User: The target is the regulatory protein RecX from a Saprospiraceae bacterium, possibly just one domain of it: MIDPKKKQQILRYCAGQDRSHLEVRLKLIQLKIYGADLESVLTELIQQDFLNEERFARSFVRGKFRMKGWGREKIARELARHELSDYIMRRAWQEIDEEEYRTSAQDQATKIAQPFISSRLPAPQIRKKVYDALRRRGFEHDIVWNAVETLEIEE

The starting design is a 74-residue minibinder: DEEEEEEEAEFDEELAARAGEMPDAFGRVEAKIYLIERRLKAVRAGPRLRPAYIRRLERTLRRLRRARAELEAQ

Backbone model:
């Protein structure tokens, strides 16, 4: 029999933010819910749509892209620990519009470049700094290359 | 290779961090067992053969399952 207080805690945990199956299982273990009791609570959460991995994945992808400016490679690295299915990940990537994605990389490239342009750094050095910064933010090589190529820098 | 070693180290760090969030020894062991079982599934399904890593994870899992059984007997 699951303690009603623990039941309320897990419901609040799921309601506060979309969660992966991994996160909810670890939270249940933290609440000292194990074995058959764990599986029963997990099943109930899924059946009542408190727990939905596709919703978690979509929310994560959209949030990291829109709020943190991350590229897909960084988002994927951070999601890797949740071990989401290929099917779920393909659906989650739909949260990123390709035109918006390229525009975001270009806008970030411009902002990253601005202080170096103002400091009169040579153009090849500016391009390298922008390239490296966008790669760290998780944008793919072709996206970064395009963003760097569209920079207007006096030679 | 260095990328695999970094990934393995990152998993080891996450394992320790997640176990550290647990209230007691049984919870720590339960969390570790679950995380290692998931990691094994992912590595076995992956594109590269990583037999030494799989054997390491399997050894750790056996040790943890014994520890769980001992804790249950107390």
């Amino acid at each position: 029999m699951i303690d009603p207080k623990k039941k309320q805690q897990i419901l609040r945990y799921c309601a506060g933010q979309d969660r992966s199956h991994l996160e909810v299982r670890l939270k249940l273990i933290q609440l000292k819910i194990y074995g058959a009791d764990l599986e029963s609570v997990l099943t109930e959460l899924i059946q009542q749509d408190f727990l939905n991995e596709e919703r978690f994945a979509r929310s994560f992808v959209r949030g990291k892209f829109r709020m943190k400016g991350w590229g897909r490679e960084k988002i994927a690295r951070e999601l890797a620990r949740h071990e989401l299915s290929d099917y779920i990940m393909r659906r989650a990537w739909q949260e990123i519009d390709e035109e918006e994605y390229r525009t975001s990389a270009q806008d970030q490239a411009t902002k990253i470049a601005q202080p170096f342009i103002s400091s009169r750094l040579p153009a090849p050095q500016i391009r390298k700094k922008v390239y490296d910064a966008l790669r760290r933010r998780g944008f793919e090589h072709d996206i970064v290359w395009n963003a760097v190529e569209t920079l207007e820098i006096e030679e | 290779d260095e990328e695999e070693e970094e990934e393995e180290a990152e998993f080891d760090e996450e394992l320790a961090a997640r176990a550290g969030e647990m209230p007691d020894a049984f919870g720590r062991v339960e969390a570790k067992i679950y995380l290692i079982e998931r990691r094994l599934k992912a590595v076995r399904a992956g594109p590269r053969l990583r037999p030494a890593y799989i054997r390491r994870l399997e050894r750790t899992l056996r040790r943890l399952r014994r520890a769980r059984a001992e804790l249950e007997a107390q």

Where do they meet?

Reply: The site comprises the target's helical residues L22, R25, L26, I29, Q30, R81 and H82, and its loop residues K32, Y34 and E83. The binder covers it with its first two helices and the loop between them. Every structure and binding effect described here is a computational prediction, not a measurement.

User: What does the swap A31F in the binder's second helix do?

Reply: It is strongly disfavored by the calculation. Binder A31 only grazes target L26 and I29, and with phenylalanine there, no reliable complex emerges. The gap is probably too narrow for a ring.

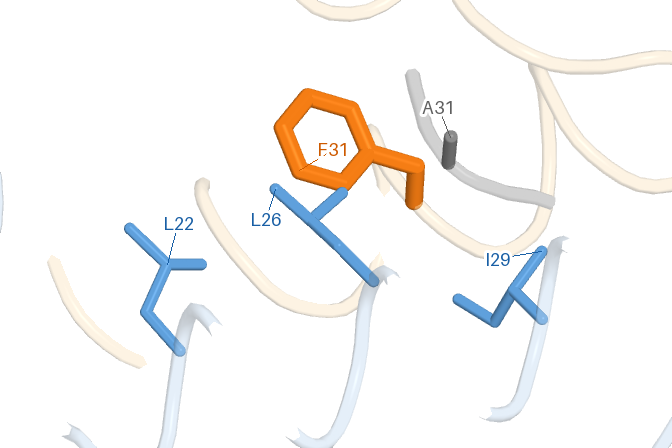
A31F beside target L22, L26 and I29, with the old side chain in gray, the new one in orange and target residues in blue. Each close-up shows one of several predicted models, with close polar atoms joined by dashes; the description keeps to bonds found in a majority of the models.

User: What about E14R, in the first helix?

Reply: Predicted affinity decreases. Binder E14 forms a salt bridge with target R81. Arginine instead lies against R81 and pairs with target E83, while binder R38 gains a hydrogen bond to the E83 backbone. Placing one positive charge beside another may cost more than these contacts return.

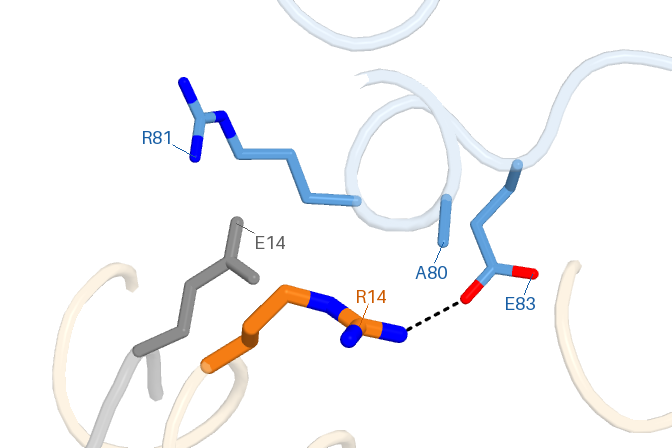
E14R with target A80, R81 and E83.

User: And E14F?

Reply: This swap is predicted to boost binding, and the design becomes the current lead. The salt bridge goes, as does a hydrogen bond from binder Y34 to target R25, but F14 rests on target L22 and R81. Covering a leucine and arginine's long side chain with a ring seems worth more than the charge pair.

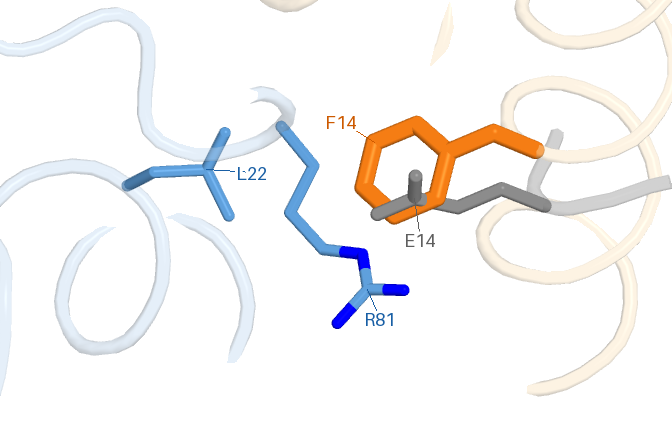
E14F with target L22 and R81.

User: How do G27W, A31T, R39A and A42G fare together?

Reply: Predicted affinity decreases sharply. In the current lead, binder G27 skims target I29 and Y34, A31 skims L26 and I29, and R39 and A42 lie by target E83. The new design has no dependable placement. Crowding at 27 or 31 is plausible, though no single swap can be blamed.

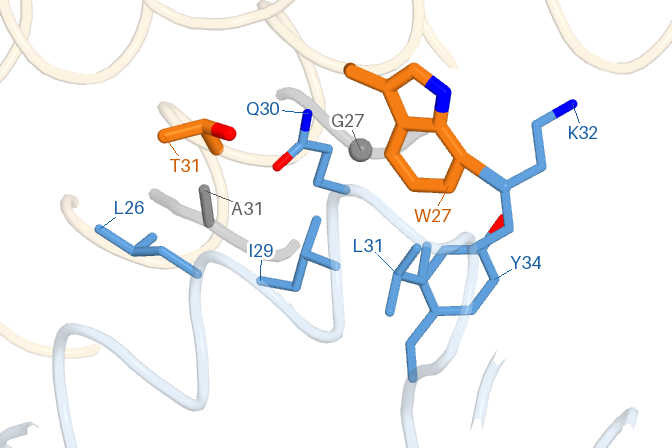
G27W and A31T near target L26, I29, Q30, K32 and Y34.

User: What does A31W do alone?

Reply: It is predicted to diminish binding greatly. Tryptophan reaches target L22, L26 and I29, far beyond alanine's light touch, but binder M22 loses target Q30, binder E30 loses I29, and binder L35 loses L26. The ring appears to wedge its neighbors off the surface.

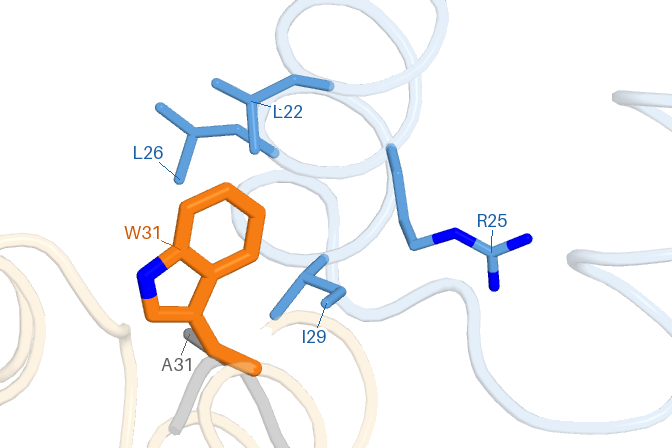
A31W with target L22, R25, L26 and I29.

User: What happens with the binder swap Y34E?

Reply: The calculation disfavors it. The tyrosine lies against target L22 and R25, whereas glutamate only brushes those residues and L26, forming no salt bridge with R25. Binder R38 also ends up near the like charge of R25. Losing the ring's coverage is the likely cost.

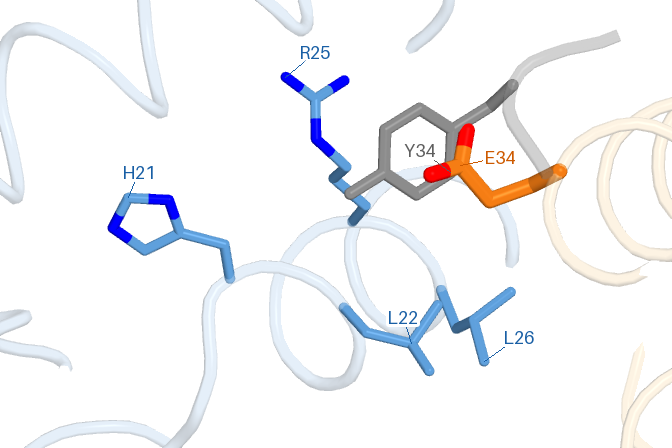
Binder Y34E with target H21, L22, R25 and L26.

User: How about F14N?

Reply: Predicted affinity decreases steeply. Short, polar asparagine gives up the ring's packing on target L22 and R81 and finds no lasting contact of its own. A new hydrogen bond from binder R38 to the target's E83 backbone apparently cannot compensate.

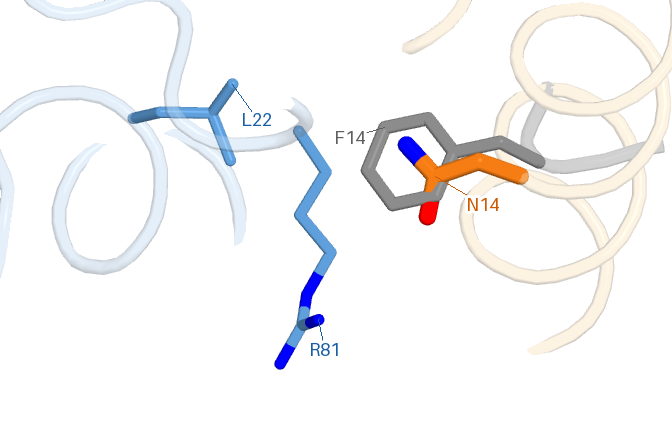
F14N with target L22 and R81.

User: Suppose the binder takes F14D, D24E, F26L and Y34T.

Reply: That set is predicted to diminish binding. Binder D14 trades packing for a salt bridge with target R81, and T34 keeps target R25 but loses L22. Binder E24 retains the bridge to target K32 and adds packing there, while binder L26 still meets target Y34. Binder R18 and R38 approach the like charges of target R81 and R25, respectively. Uncovering target L22 may matter, but the effects cannot be separated.

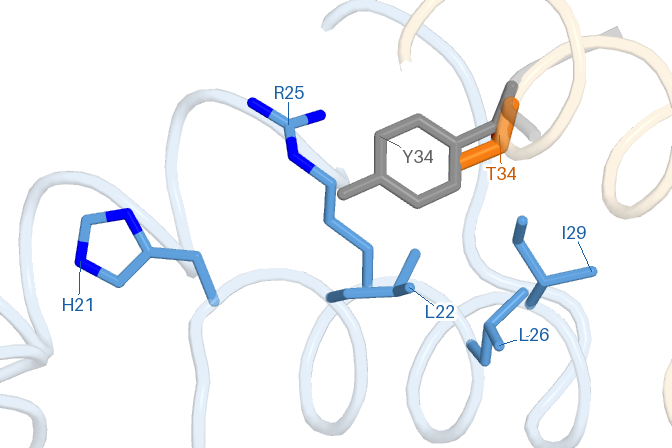
Binder Y34T with target H21, L22, R25, L26 and I29.

User: What comes of R18E, E30K, R39Q and A42P?

Reply: The design is heavily disfavored by the calculation. Binder E18 still touches target L26, but K30 keeps only target Y34, losing I29, and neither Q39 nor P42 holds a contact near target E83. Elsewhere, binder E3 pairs with target R77, binder E10 nears the like charge of target E78, and binder R38 hydrogen-bonds to the target's R81 backbone. Proline may distort the second helix, though it is not tested alone.

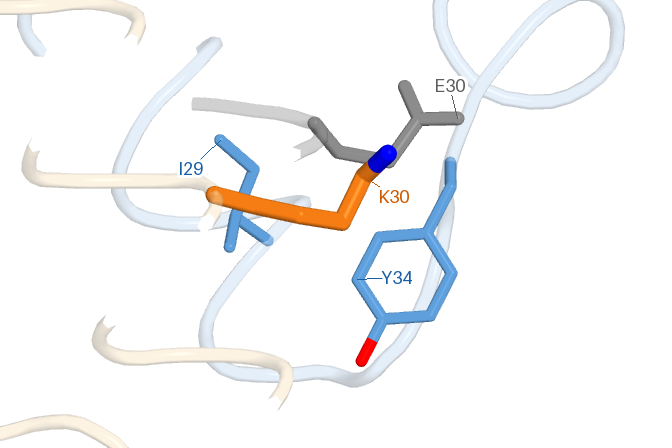
E30K with target I29 and Y34.

User: And P23I, D24A, F26S and R39A?

Reply: These swaps are predicted to diminish binding severely, and no trustworthy arrangement is found. They remove binder P23's packing on target Q30 and K32, D24's salt bridge to K32, F26's contact with target Y34, and R39's faint touch on target E83. Stripping so much from around the binder's loop could release that end of the interface.

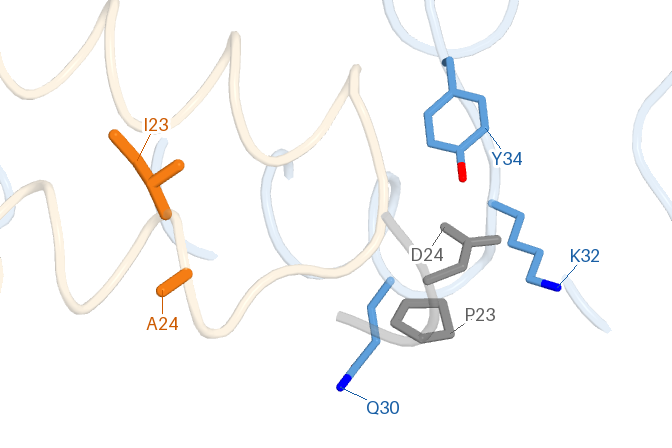
P23I and D24A laid onto the earlier design's pose, with target Q30, K32 and Y34.

User: What does F26M do by itself?

Reply: Predicted affinity is essentially unchanged, so the current lead keeps F26. Methionine leans on target Y34 as phenylalanine does, suggesting that a flexible hydrophobic side chain serves about as well as a ring here.

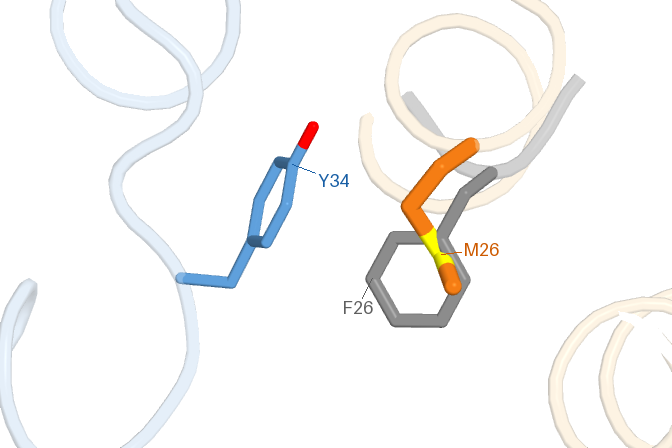
F26M with target Y34.

User: And R18Q?

Reply: The calculation is about indifferent to it, and the current lead stays. Both side chains rest against target L26, so this contact probably uses their carbon stems and does not need the positive charge.

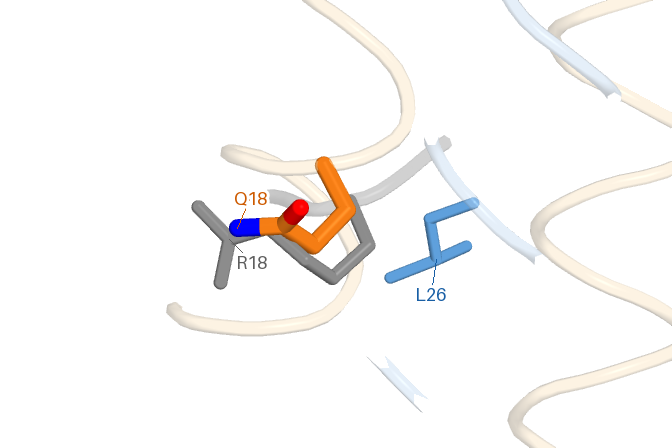
R18Q with target L26.

User: What about M22S, Y34D, R38H and R39V in the binder?

Reply: Predicted affinity decreases drastically, with no credible binding geometry. In the current lead, binder M22 covers target L26, I29 and Q30, and binder Y34 covers target L22 and R25. Binder R38 lies on target L22 and E83, pairs with E53 and hydrogen-bonds to the H82 backbone, while R39 grazes E83. Shortening them all likely removes too much packing at once.

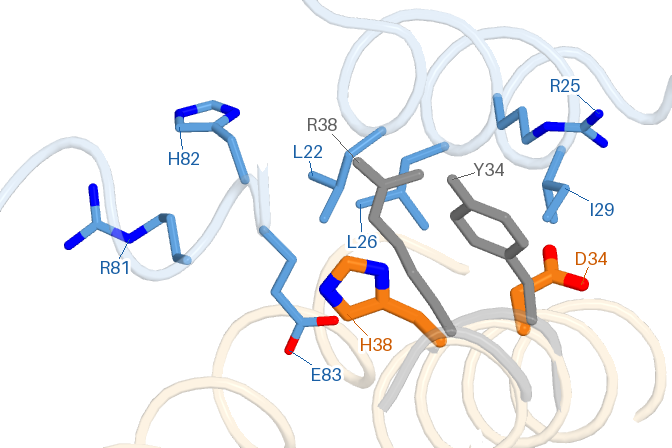
Binder R38H and Y34D laid onto the earlier design's pose, with target L22, R25, L26, I29, H82 and E83.

User: How does the binder do with R18Q, G27A, Y34F and R38F?

Reply: This design is favored by the calculation and becomes the current lead, carrying all four swaps forward. Binder F34 keeps target L22 and R25 and extends to L26 and I29. Binder F38 gives up arginine's polar bonds and settles against target L22, H82 and E83. Binder Q18 and A27 make much the same contacts as their predecessors, while binder E30 loses target I29. Broader hydrophobic coverage is a reasonable explanation, but only R18Q has been seen alone, with little effect.

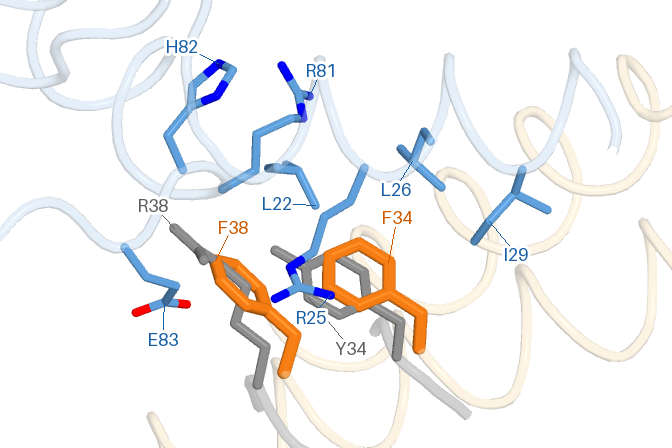
Binder R38F and Y34F with target L22, R25, L26, I29, H82 and E83.

User: From there, what do F26M, E30K, F34R and L35V do?

Reply: They are strongly disfavored by the calculation, which yields no convincing complex. In the current lead, binder F26 and E30 meet target Y34, binder L35 meets target L26, and binder F34 spans target L22, R25, L26 and I29. Arginine at 34 would put a charge on that greasy patch beside R25, a plausible but unisolated cause.

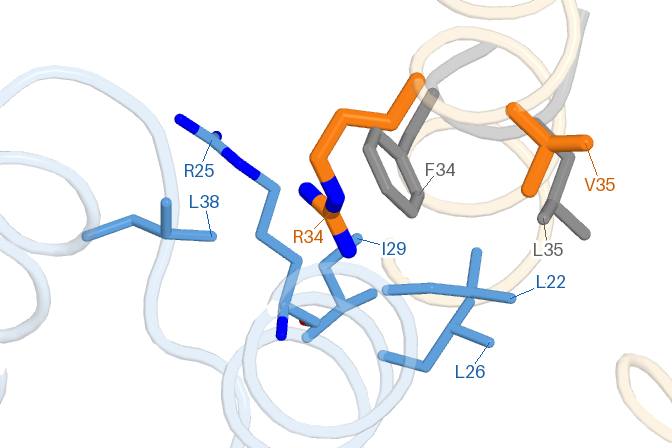
F34R and L35V laid onto the earlier design's pose, with target L22, R25, L26 and I29.

User: And F14M, E30K, F38L and A42P?

Reply: A large decrease in predicted affinity follows. Binder M14 loses target L22 and hardly reaches R81, L38 keeps target L22 and E83 but loses H82, and P42 leaves E83. Binder K30 still meets target Y34. Binder F34 also loses target I29, and R39 loses the salt bridge it makes to target E83 in the current lead. The packing seems to loosen broadly, with no one swap identifiable as the cause.

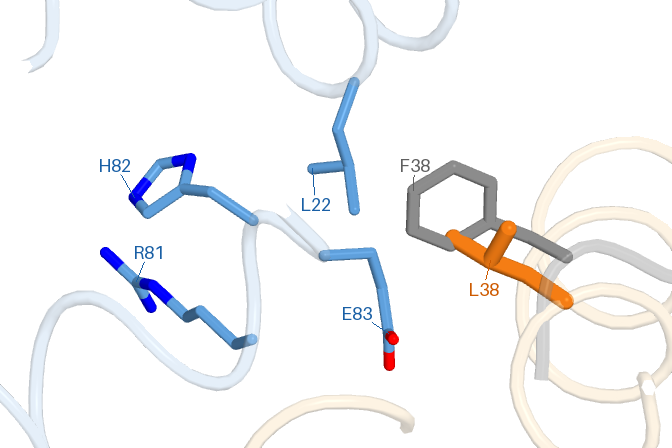
F38L with target L22, R81, H82 and E83.

User: What of F26W, E30D, F38D and A42Y?

Reply: The combination is predicted to diminish binding markedly, and its placement is too uncertain to read new contacts. Binder F26 and E30 normally rest on target Y34, F38 on target L22, H82 and E83, and A42 on E83. Aspartate at 38 would replace a ring with a negative charge near E83, and the larger residues at 26 and 42 might add crowding.

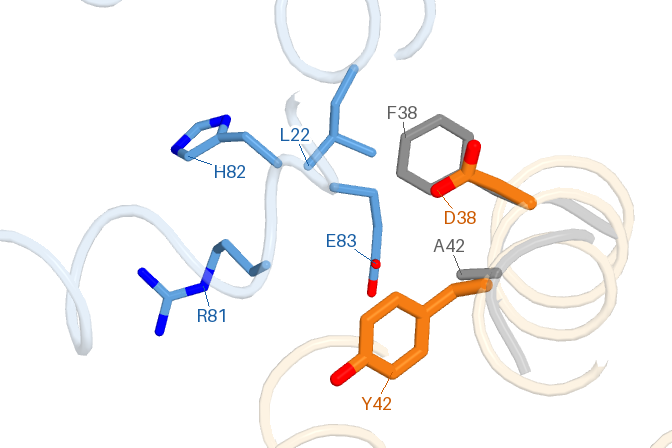
F38D and A42Y laid onto the earlier design's pose, with target L22, R81, H82 and E83.

User: Does A9R change anything?

Reply: Predicted affinity holds about level, and the swap is not kept. Neither alanine nor arginine at this position in the binder's first helix makes a persistent target contact.

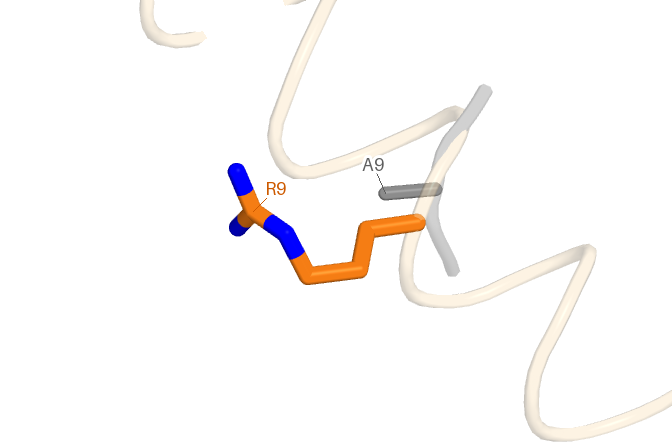
A9R, with no target residue close enough to be drawn.

User: What about A27D?

Reply: It is predicted to diminish binding substantially. Binder A27 just brushes target I29 and Y34. Aspartate gains a salt bridge with target K32 and a hydrogen bond to target Y34, while binder P23 loses its packing on K32. Those contacts alone do not explain so large a drop; fitting a charged group into a tight space may be costly.

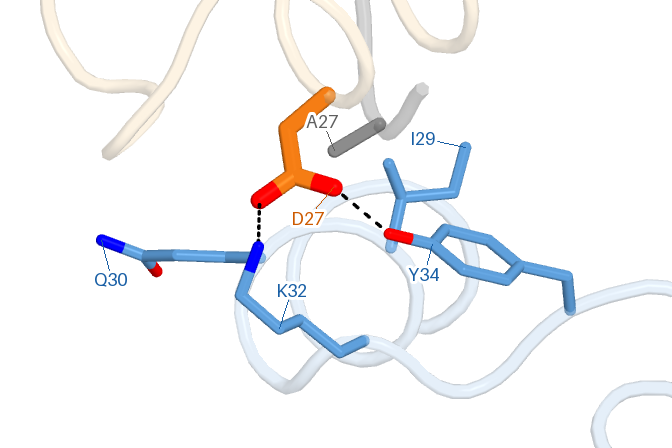
A27D with target I29, Q30, K32 and Y34.

User: Which design comes out best overall?

Reply: The one carrying E14F, R18Q, G27A, Y34F and R38F. Its predicted affinity increases over the start, and its interface is modelled with confidence.

Its sequence is: DEEEEEEEAEFDEFLAAQAGEMPDAFARVEAKIFLIEFRLKAVRAGPRLRPAYIRRLERTLRRLRRARAELEAQ

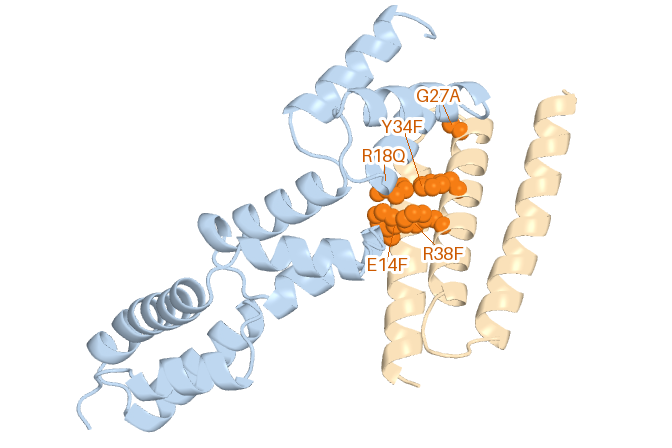
The whole final complex, with the target in pale blue, the binder in pale orange and the side chains that differ from the start as orange spheres.

User: So what does this target want from a binder?

Reply: The predictions favor aromatic rings around target L22. Binder F14 covers L22 and R81, F34 spans L22, R25, L26 and I29, and F38 meets L22, H82 and E83. The evidence is clearest at 14, where the swap is isolated; the phenylalanines at 34 and 38 arrive together with other changes.

Around that core, the favored design keeps hydrophobic binder M22 and L35 on target L26, P23 and the acidic D24 at target K32, and R39 and A42 at target E83, though none of these is varied alone. Binder position 26 accepts phenylalanine or methionine against target Y34, and position 18 accepts arginine or glutamine against target L26.

The predictions also favor small residues where the second helix runs close to the target: glycine or alanine at binder position 27, and alanine at 31. They argue against large rings at 31, aspartate at 27, and charged or small polar residues in place of the rings at 14 and 34. A new salt bridge or extra contact is not enough on its own, especially when it displaces existing packing.